# Reshaping a minibinder against anti-sigma F factor

An exposed β-strand and the helix beside it form the surface of Bacillota anti-sigma F factor that this 90-residue minibinder covers. The strand offers backbone hydrogen bonds, while both elements present a mix of nonpolar and polar side chains.

Target: MDNFMELKVNAVAENEAFVRNTVAAFCAEADPSAEMIGDIKTAVSEAISNCIVHAYKNKGGVAVIKATLSGGAVHIEITDNGGGIADIEKAREAYFTTDAAGERAGIGFTIMEAFMDELRVENNAAGGLSVFMDKKLA

Starting binder: MIVSVYVNKDDNTVMIEARDDDGEFWNSIKMKIDSFPKLFDEFAKKLDDVSTDDLEEAVDEALKSDNPFDDFDDSGKSKLEIDSKKLKLR

Backbone model:
Amino acid sequence: MDNFMELKVNAVAENEAFVRNTVAAFCAEADPSAEMIGDIKTAVSEAISNCIVHAYKNKGGVAVIKATLSGGAVHIEITDNGGGIADIEKAREAYFTTDAAGERAGIGFTIMEAFMDELRVENNAAGGLSVFMDKKLA
Amino acid sequence: MIVSVYVNKDDNTVMIEARDDDGEFWNSIKMKIDSFPKLFDEFAKKLDDVSTDDLEEAVDEALKSDNPFDDFDDSGKSKLEIDSKKLKLR
């Protein structure tokens, strides 16, 4: 079953629940287990929270959430126009950084990686960060 | 809040865009027309005084309409506006 959605939001705390619930509603069409929906909601919440807190410093900005259903899996991309991350590999090493801001980002990536089957993190051409998450639903 | 509904008949997609009372961008969602019942529910929850039924009606009207004020680059697109304080369909 192939499907897609593209959600653009102002990345503020009041929209975090809206984002995760919309992605969950999209995924529900593939009839995943309750555990899988919970995992996706947790991971999406961490990704959008990174946009809100780390990318935009609680000042708002556009976050783009793309989701596709293909081959029994969901593919989620969350993109911001913040400043990106200078050393993504180091930021993904949970509990390694001494920078509190980097520590929080690393914990979020650890959570996303724990709840999804795959996580990729990249700086994008617009100067922000793109986070890609995949999970097999069937 | 001002809600705009755009339908692209060439690829059977709909985009719903919400702006605050000052006209500043707030949220939008793009999806396939045939796959939207649950997504409409979630998006309607962000809108004051705009129901899922209002959104569905606006999409249906956009699909039937050839807009006589053709401001679109693509003839496959239709635009309708919903004022959340007054529901208007064109």

The binder pairs its third strand with the target's strand and lays its first helix against the target's helix. Each variant adds substitutions to the template, the best design so far. All structures and binding effects here are computed, not measured.

## S28L/K30P/K46R

What if strand and helix change together?

Prediction: S28L/K30P/K46R is expected to hurt badly. Binder Ser28 and Lys30 originally pair with the backbone of target Lys8 and Glu6, but the variant has no reliable placement. Proline lacks an amide hydrogen and may disrupt that pairing, though its effect is not isolated.

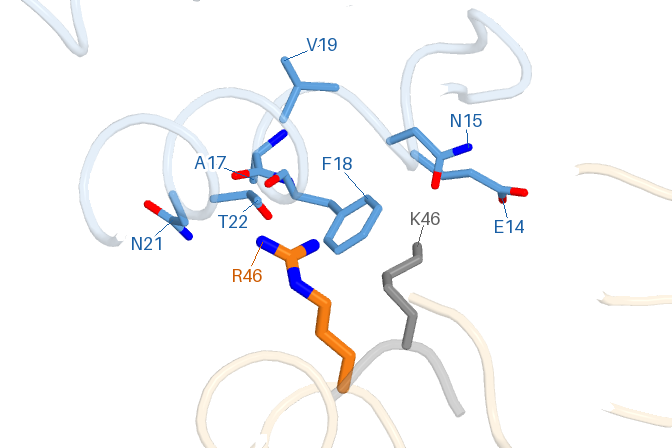
K46R overlaid on the earlier pose near target Asn15 and Phe18, with the old side chain gray, the new orange and target residues blue. Dashes in these pictures mark polar contacts in a single prediction; only those that persist from model to model count as bonds in the text.

## T13V

Does the hydroxyl of binder Thr13 matter?

Prediction: T13V should make little difference, so the template stays. Valine has a similar shape and rests against target Phe4 as threonine does.

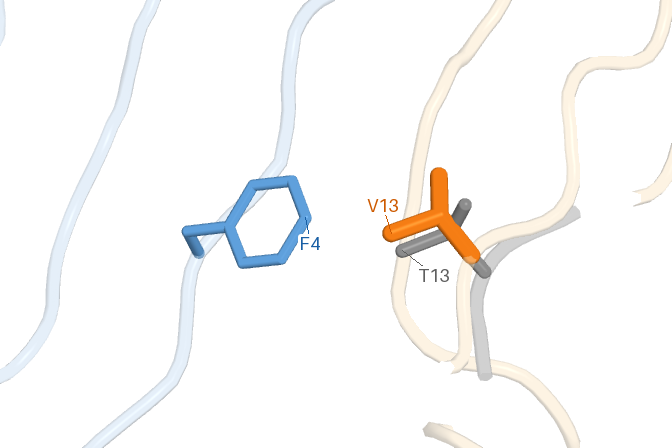
T13V beside target Phe4.

## K30Y/L39M

How do a strand tyrosine and a helix methionine fare?

Prediction: K30Y/L39M looks neutral and is not kept. Binder Tyr30 preserves the backbone bond to target Glu6, while binder Met39 still touches target Met5 and Phe26 but leaves Ala25.

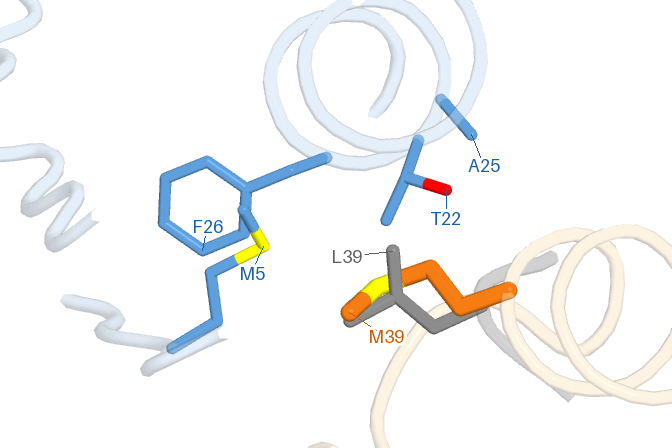
L39M near target Met5, Ala25 and Phe26.

## S28L/L39Y

What does extra bulk on strand and helix do?

Prediction: S28L/L39Y is expected to hurt severely. Tyrosine may crowd the spot where binder Leu39 meets target Met5, Ala25 and Phe26, but without a dependable pose the cause remains uncertain.

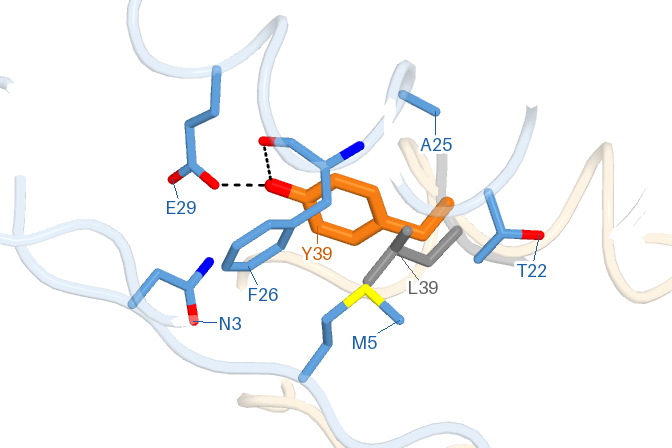
L39Y among target Met5, Ala25 and Phe26.

## T13L/S28H/K46D

What if strand substitutions accompany a charge reversal?

Prediction: T13L/S28H/K46D should hurt greatly. Binder Lys46 normally hydrogen-bonds to target Asn15 and lies against Phe18. A short, negative aspartate may suit that site poorly, although no trustworthy pose emerges to show it.

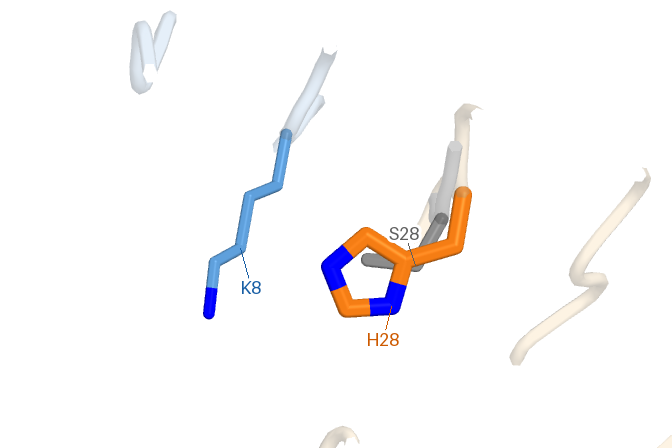
S28H beside target Lys8.

## N27F/S35T

How about a ring on the strand and a methyl on the helix?

Prediction: N27F/S35T is expected to help and becomes the template. Where binder Asn27 touches only target Val9, phenylalanine also reaches Leu7 and Phe18. Binder Thr35 keeps serine's hydrogen bond to target Asn3. Covering the nonpolar patch plausibly explains the gain, though neither substitution is tested alone.

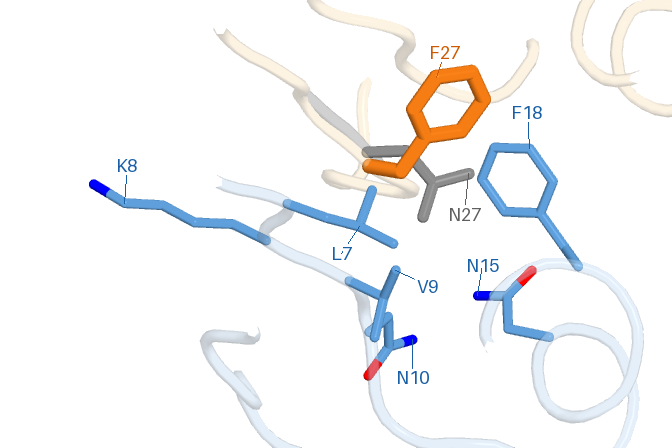
N27F with target Leu7, Val9 and Phe18.

## T13I/K32S/L39R

What happens when a positive charge moves from strand to helix?

Prediction: Expect T13I/K32S/L39R to hurt substantially. Binder Ile13 still meets target Phe4, and binder Arg39 gains a salt bridge to target Glu29. However, shortening binder Lys32 removes a bond to target Asp2 and most contact with Asn3 and Phe4, which may outweigh that gain.

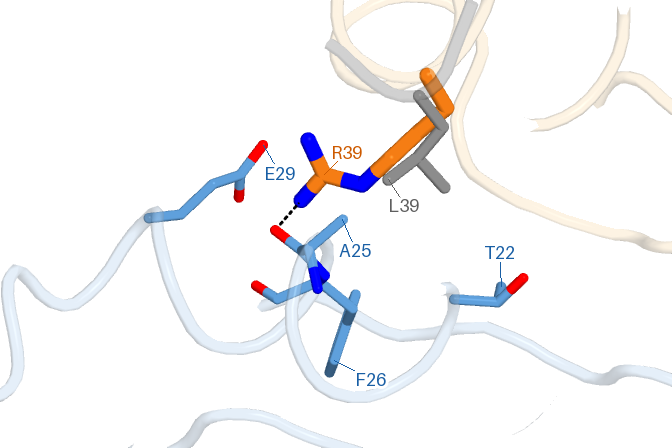
L39R near target Ala25 and Glu29.

## K32T

What does replacing binder Lys32 alone do?

Prediction: K32T is expected to hurt. Threonine forms new hydrogen bonds with target Asn3 and Phe4, but the bond to the Asp2 backbone disappears, as does the one between binder Thr35 and target Asn3. Lysine's longer reach may suit this end of the strand better.

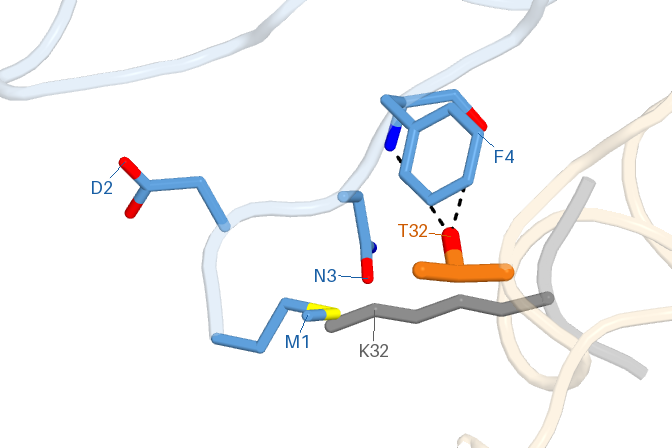
K32T beside target Asp2, Asn3 and Phe4.

## S28W/M31V

What if one strand residue grows and another shrinks?

Prediction: No real change is expected from S28W/M31V, and the template stands. Binder Trp28 adds contact with target Glu6 and Lys8, and binder Val31 still meets target Met5. Binder Ile29 loses touch with that methionine, perhaps offsetting the addition.

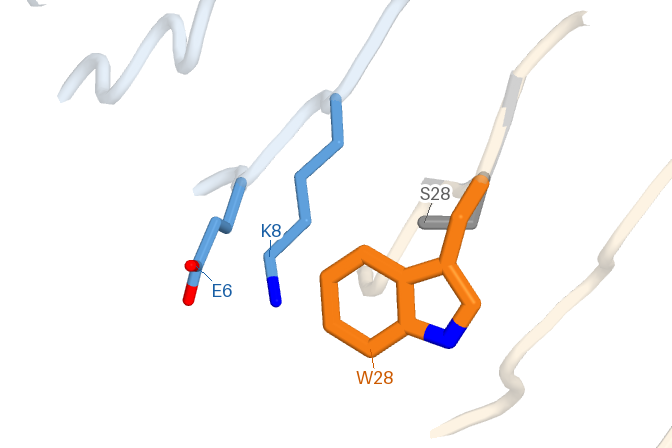
S28W with target Glu6 and Lys8.

## F27Y/T35N/L39H

How does the interface take more polar side chains?

Prediction: F27Y/T35N/L39H is expected to hurt sharply. Binder Tyr27 keeps target Val9 but loses Leu7 and Phe18, possibly because its hydroxyl is costly to bury. Binder Asn35 and His39 retain target Asn3 and Ala25, respectively, while binder Lys32 loses its bond to target Asp2.

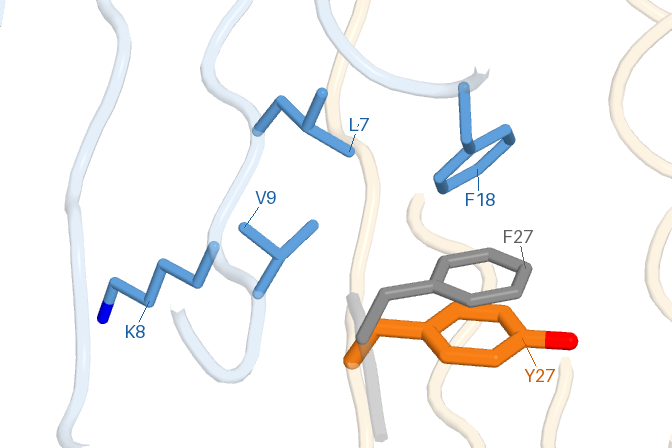
F27Y near target Leu7, Val9 and Phe18.

## S28H/E42Q

What comes of adding a histidine and neutralizing a glutamate?

Prediction: S28H/E42Q should hurt. Binder His28 maintains the pairing with target Lys8, and binder Gln42 stays against target Asn21. Apart from binder Ile29 leaving target Met5, the contacts offer little explanation.

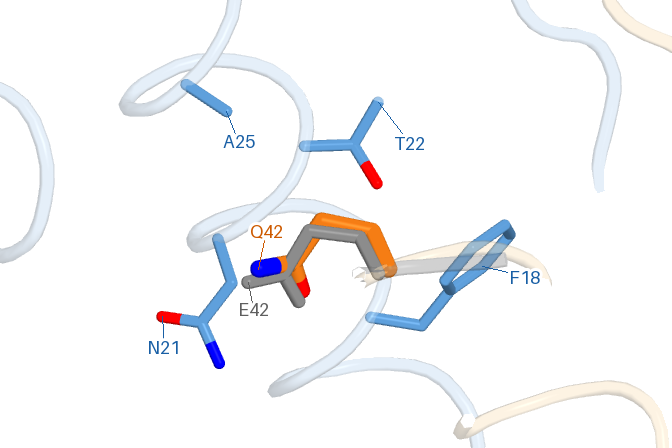
E42Q near target Asn21 and Thr22.

## F27W/I29W

How do tryptophans fare on the strand's nonpolar face?

Prediction: F27W/I29W is expected to hurt a great deal. Binder position 27 loses target Leu7, while position 29 trades target Met5 for Thr22. Together, the rings may be too bulky to settle between the target's strand and helix.

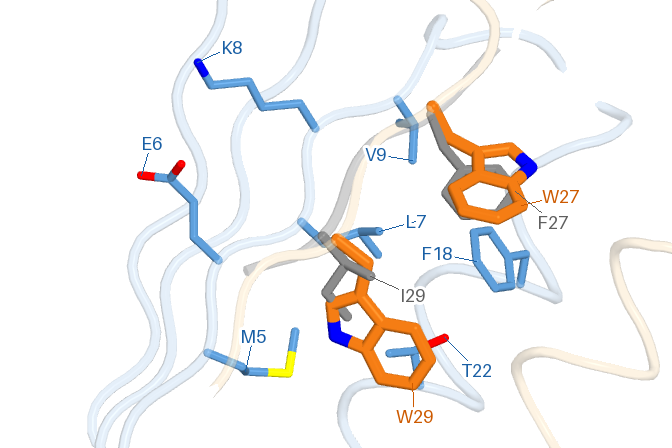
F27W/I29W among target Met5, Leu7, Phe18 and Thr22.

## W26L/K30R/T35S

What if a smaller strand residue joins two conservative swaps?

Prediction: W26L/K30R/T35S comes out about even and is set aside. Unlike tryptophan, binder Leu26 only grazes target Asn10, with no backbone bond. A salt bridge from binder Arg30 to target Glu6 may compensate, and binder Ser35 still bonds to target Asn3.

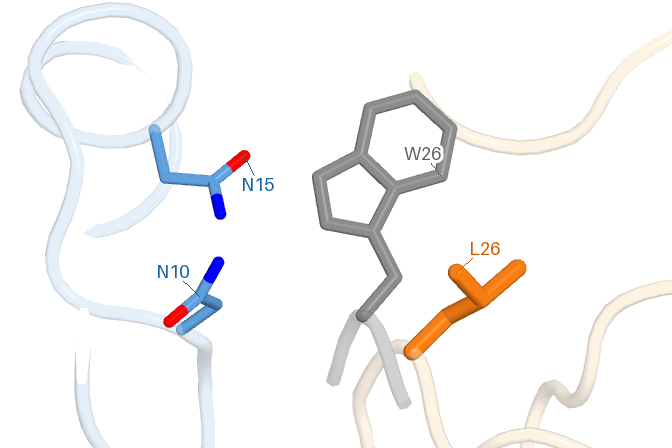
W26L near target Asn10 and Asn15.

## K46H

How does histidine compare with binder Lys46?

Prediction: K46H is expected to help, giving a new template. Histidine gives up a bond to the backbone of target Glu14, but keeps the Asn15 hydrogen bond and Phe18 contact while nestling against Asn15. Binder Trp26 also gains a backbone bond to that asparagine, suggesting a closer local fit.

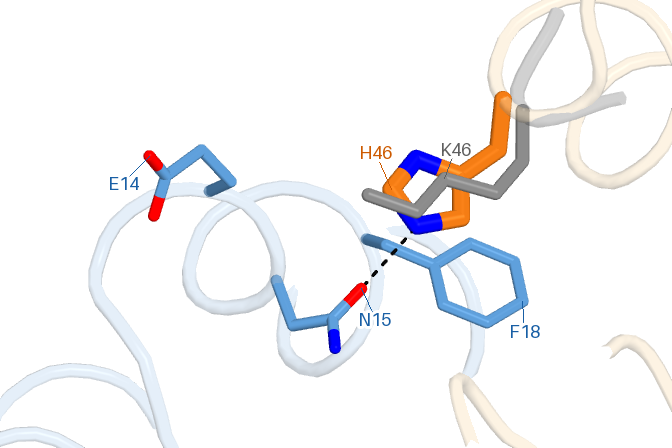
K46H with target Glu14, Asn15 and Phe18.

## D34E/F43I/H46N

What follows from remodelling the first helix?

Prediction: D34E/F43I/H46N should help, and it is carried forward. Binder Asn46 preserves the contacts with target Asn15 and Phe18, binder Ile43 largely withdraws from that ring, and binder Glu34 has no lasting partner. Binder Leu39 and Glu42 now reach target Phe26 and Thr22, so the helix may sit better, despite some lost strand packing. No single substitution can take the credit.

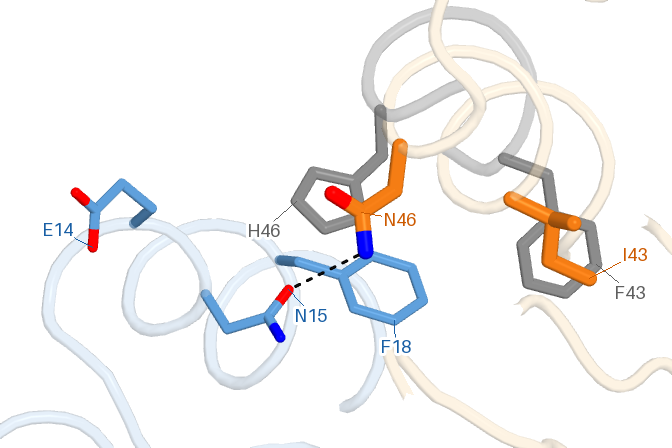
F43I/H46N near target Glu14, Asn15 and Phe18.

## G76P

Does stiffening a binder loop matter?

Prediction: G76P is expected to be neutral and is not adopted. Neither glycine nor proline makes steady contact with the target here.

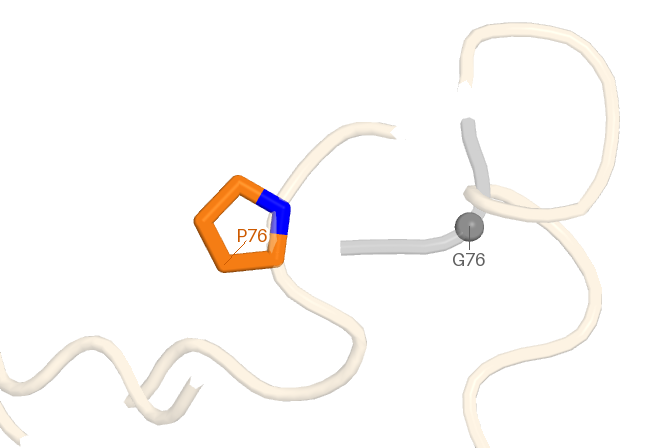
G76P with the old binder overlaid on the new pose and no target residue close enough to draw.

## K32T/N46H

How do these two earlier side chains behave together?

Prediction: K32T/N46H is expected to hurt heavily. Binder Thr32 keeps target Phe4 but loses Asp2 and Asn3. Binder His46 has the same partners as asparagine, so the contacts do not fully explain the size of the drop.

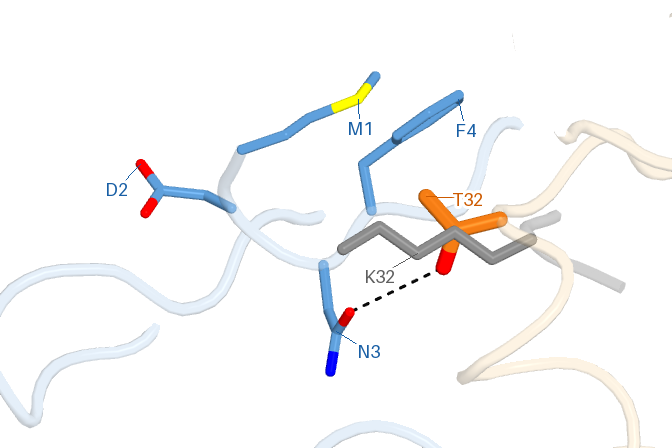
K32T near target Asp2, Asn3 and Phe4.

## K30I/K38A

What if two binder lysines become nonpolar?

Prediction: K30I/K38A should change little, leaving the template in place. Binder Ile30 retains the backbone bond to target Glu6. Binder Ala38 loses lysine's salt bridge to target Glu29, which appears dispensable in this combination.

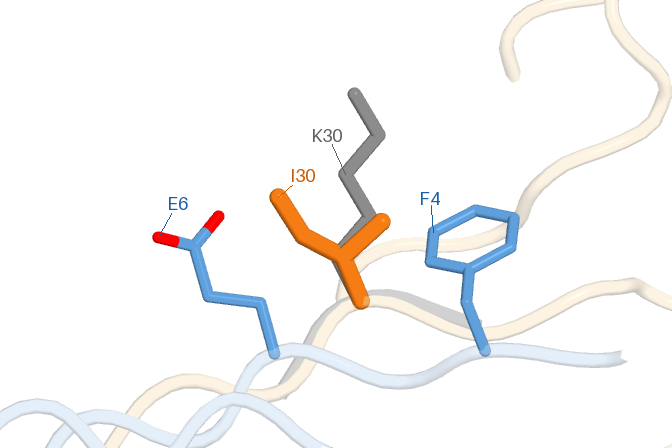
K30I beside target Phe4 and Glu6.

## K32T/K38S/D83E

What if two lysines become small and polar while an acid lengthens?

Prediction: Expect K32T/K38S/D83E to hurt. Binder Thr32 again loses target Asp2 and Asn3, binder Ser38 drops the bridge to target Glu29, and binder Glu83 has no steady contact. Given its earlier solo result, K32T is the likeliest cause.

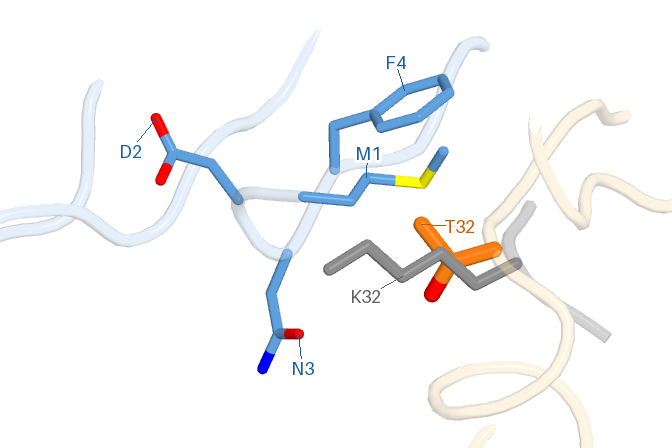
K32T with target Met1, Asp2, Asn3 and Phe4.

## The resulting design: N27F/D34E/S35T/F43I/K46N

The best design is the template reached with D34E/F43I/H46N. It has a confidently modelled interface and is predicted to be far better than the start.

Final binder: MIVSVYVNKDDNTVMIEARDDDGEFWFSIKMKIETFPKLFDEIAKNLDDVSTDDLEEAVDEALKSDNPFDDFDDSGKSKLEIDSKKLKLR

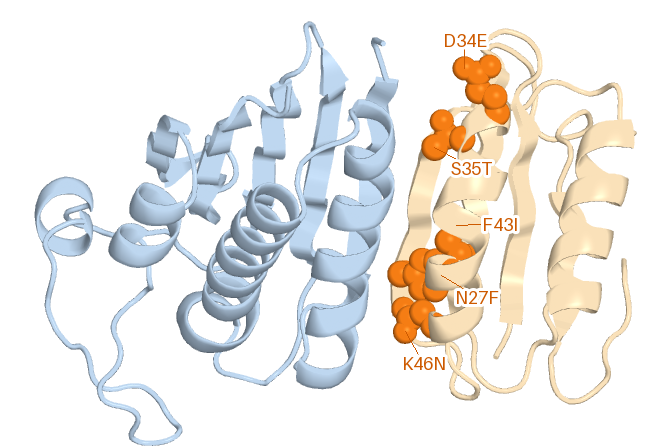
The final complex, with the target pale blue, the binder pale orange and side chains that differ from the start as orange spheres.

## What this target wants

The predictions favor a binder strand whose positions 26, 28 and 30 pair with the backbone of target Asn10, Lys8 and Glu6, with some freedom in their side chains. They prefer phenylalanine at binder position 27, against target Val9 and Phe18, and lysine at position 32, reaching target Asp2, Asn3 and Phe4.

On the binder helix, they favor a small hydrogen-bonding residue at 35 for target Asn3, a medium nonpolar one at 39 for target Ala25 and Phe26, and a compact, neutral polar one at 46 for target Asn15 and Phe18.

The clearest thing to avoid is shortening binder Lys32. Proline in the pairing strand, larger rings at binder positions 27 and 29, and aromatic or charged residues at 39 also accompany large predicted losses, though each appears only alongside other substitutions.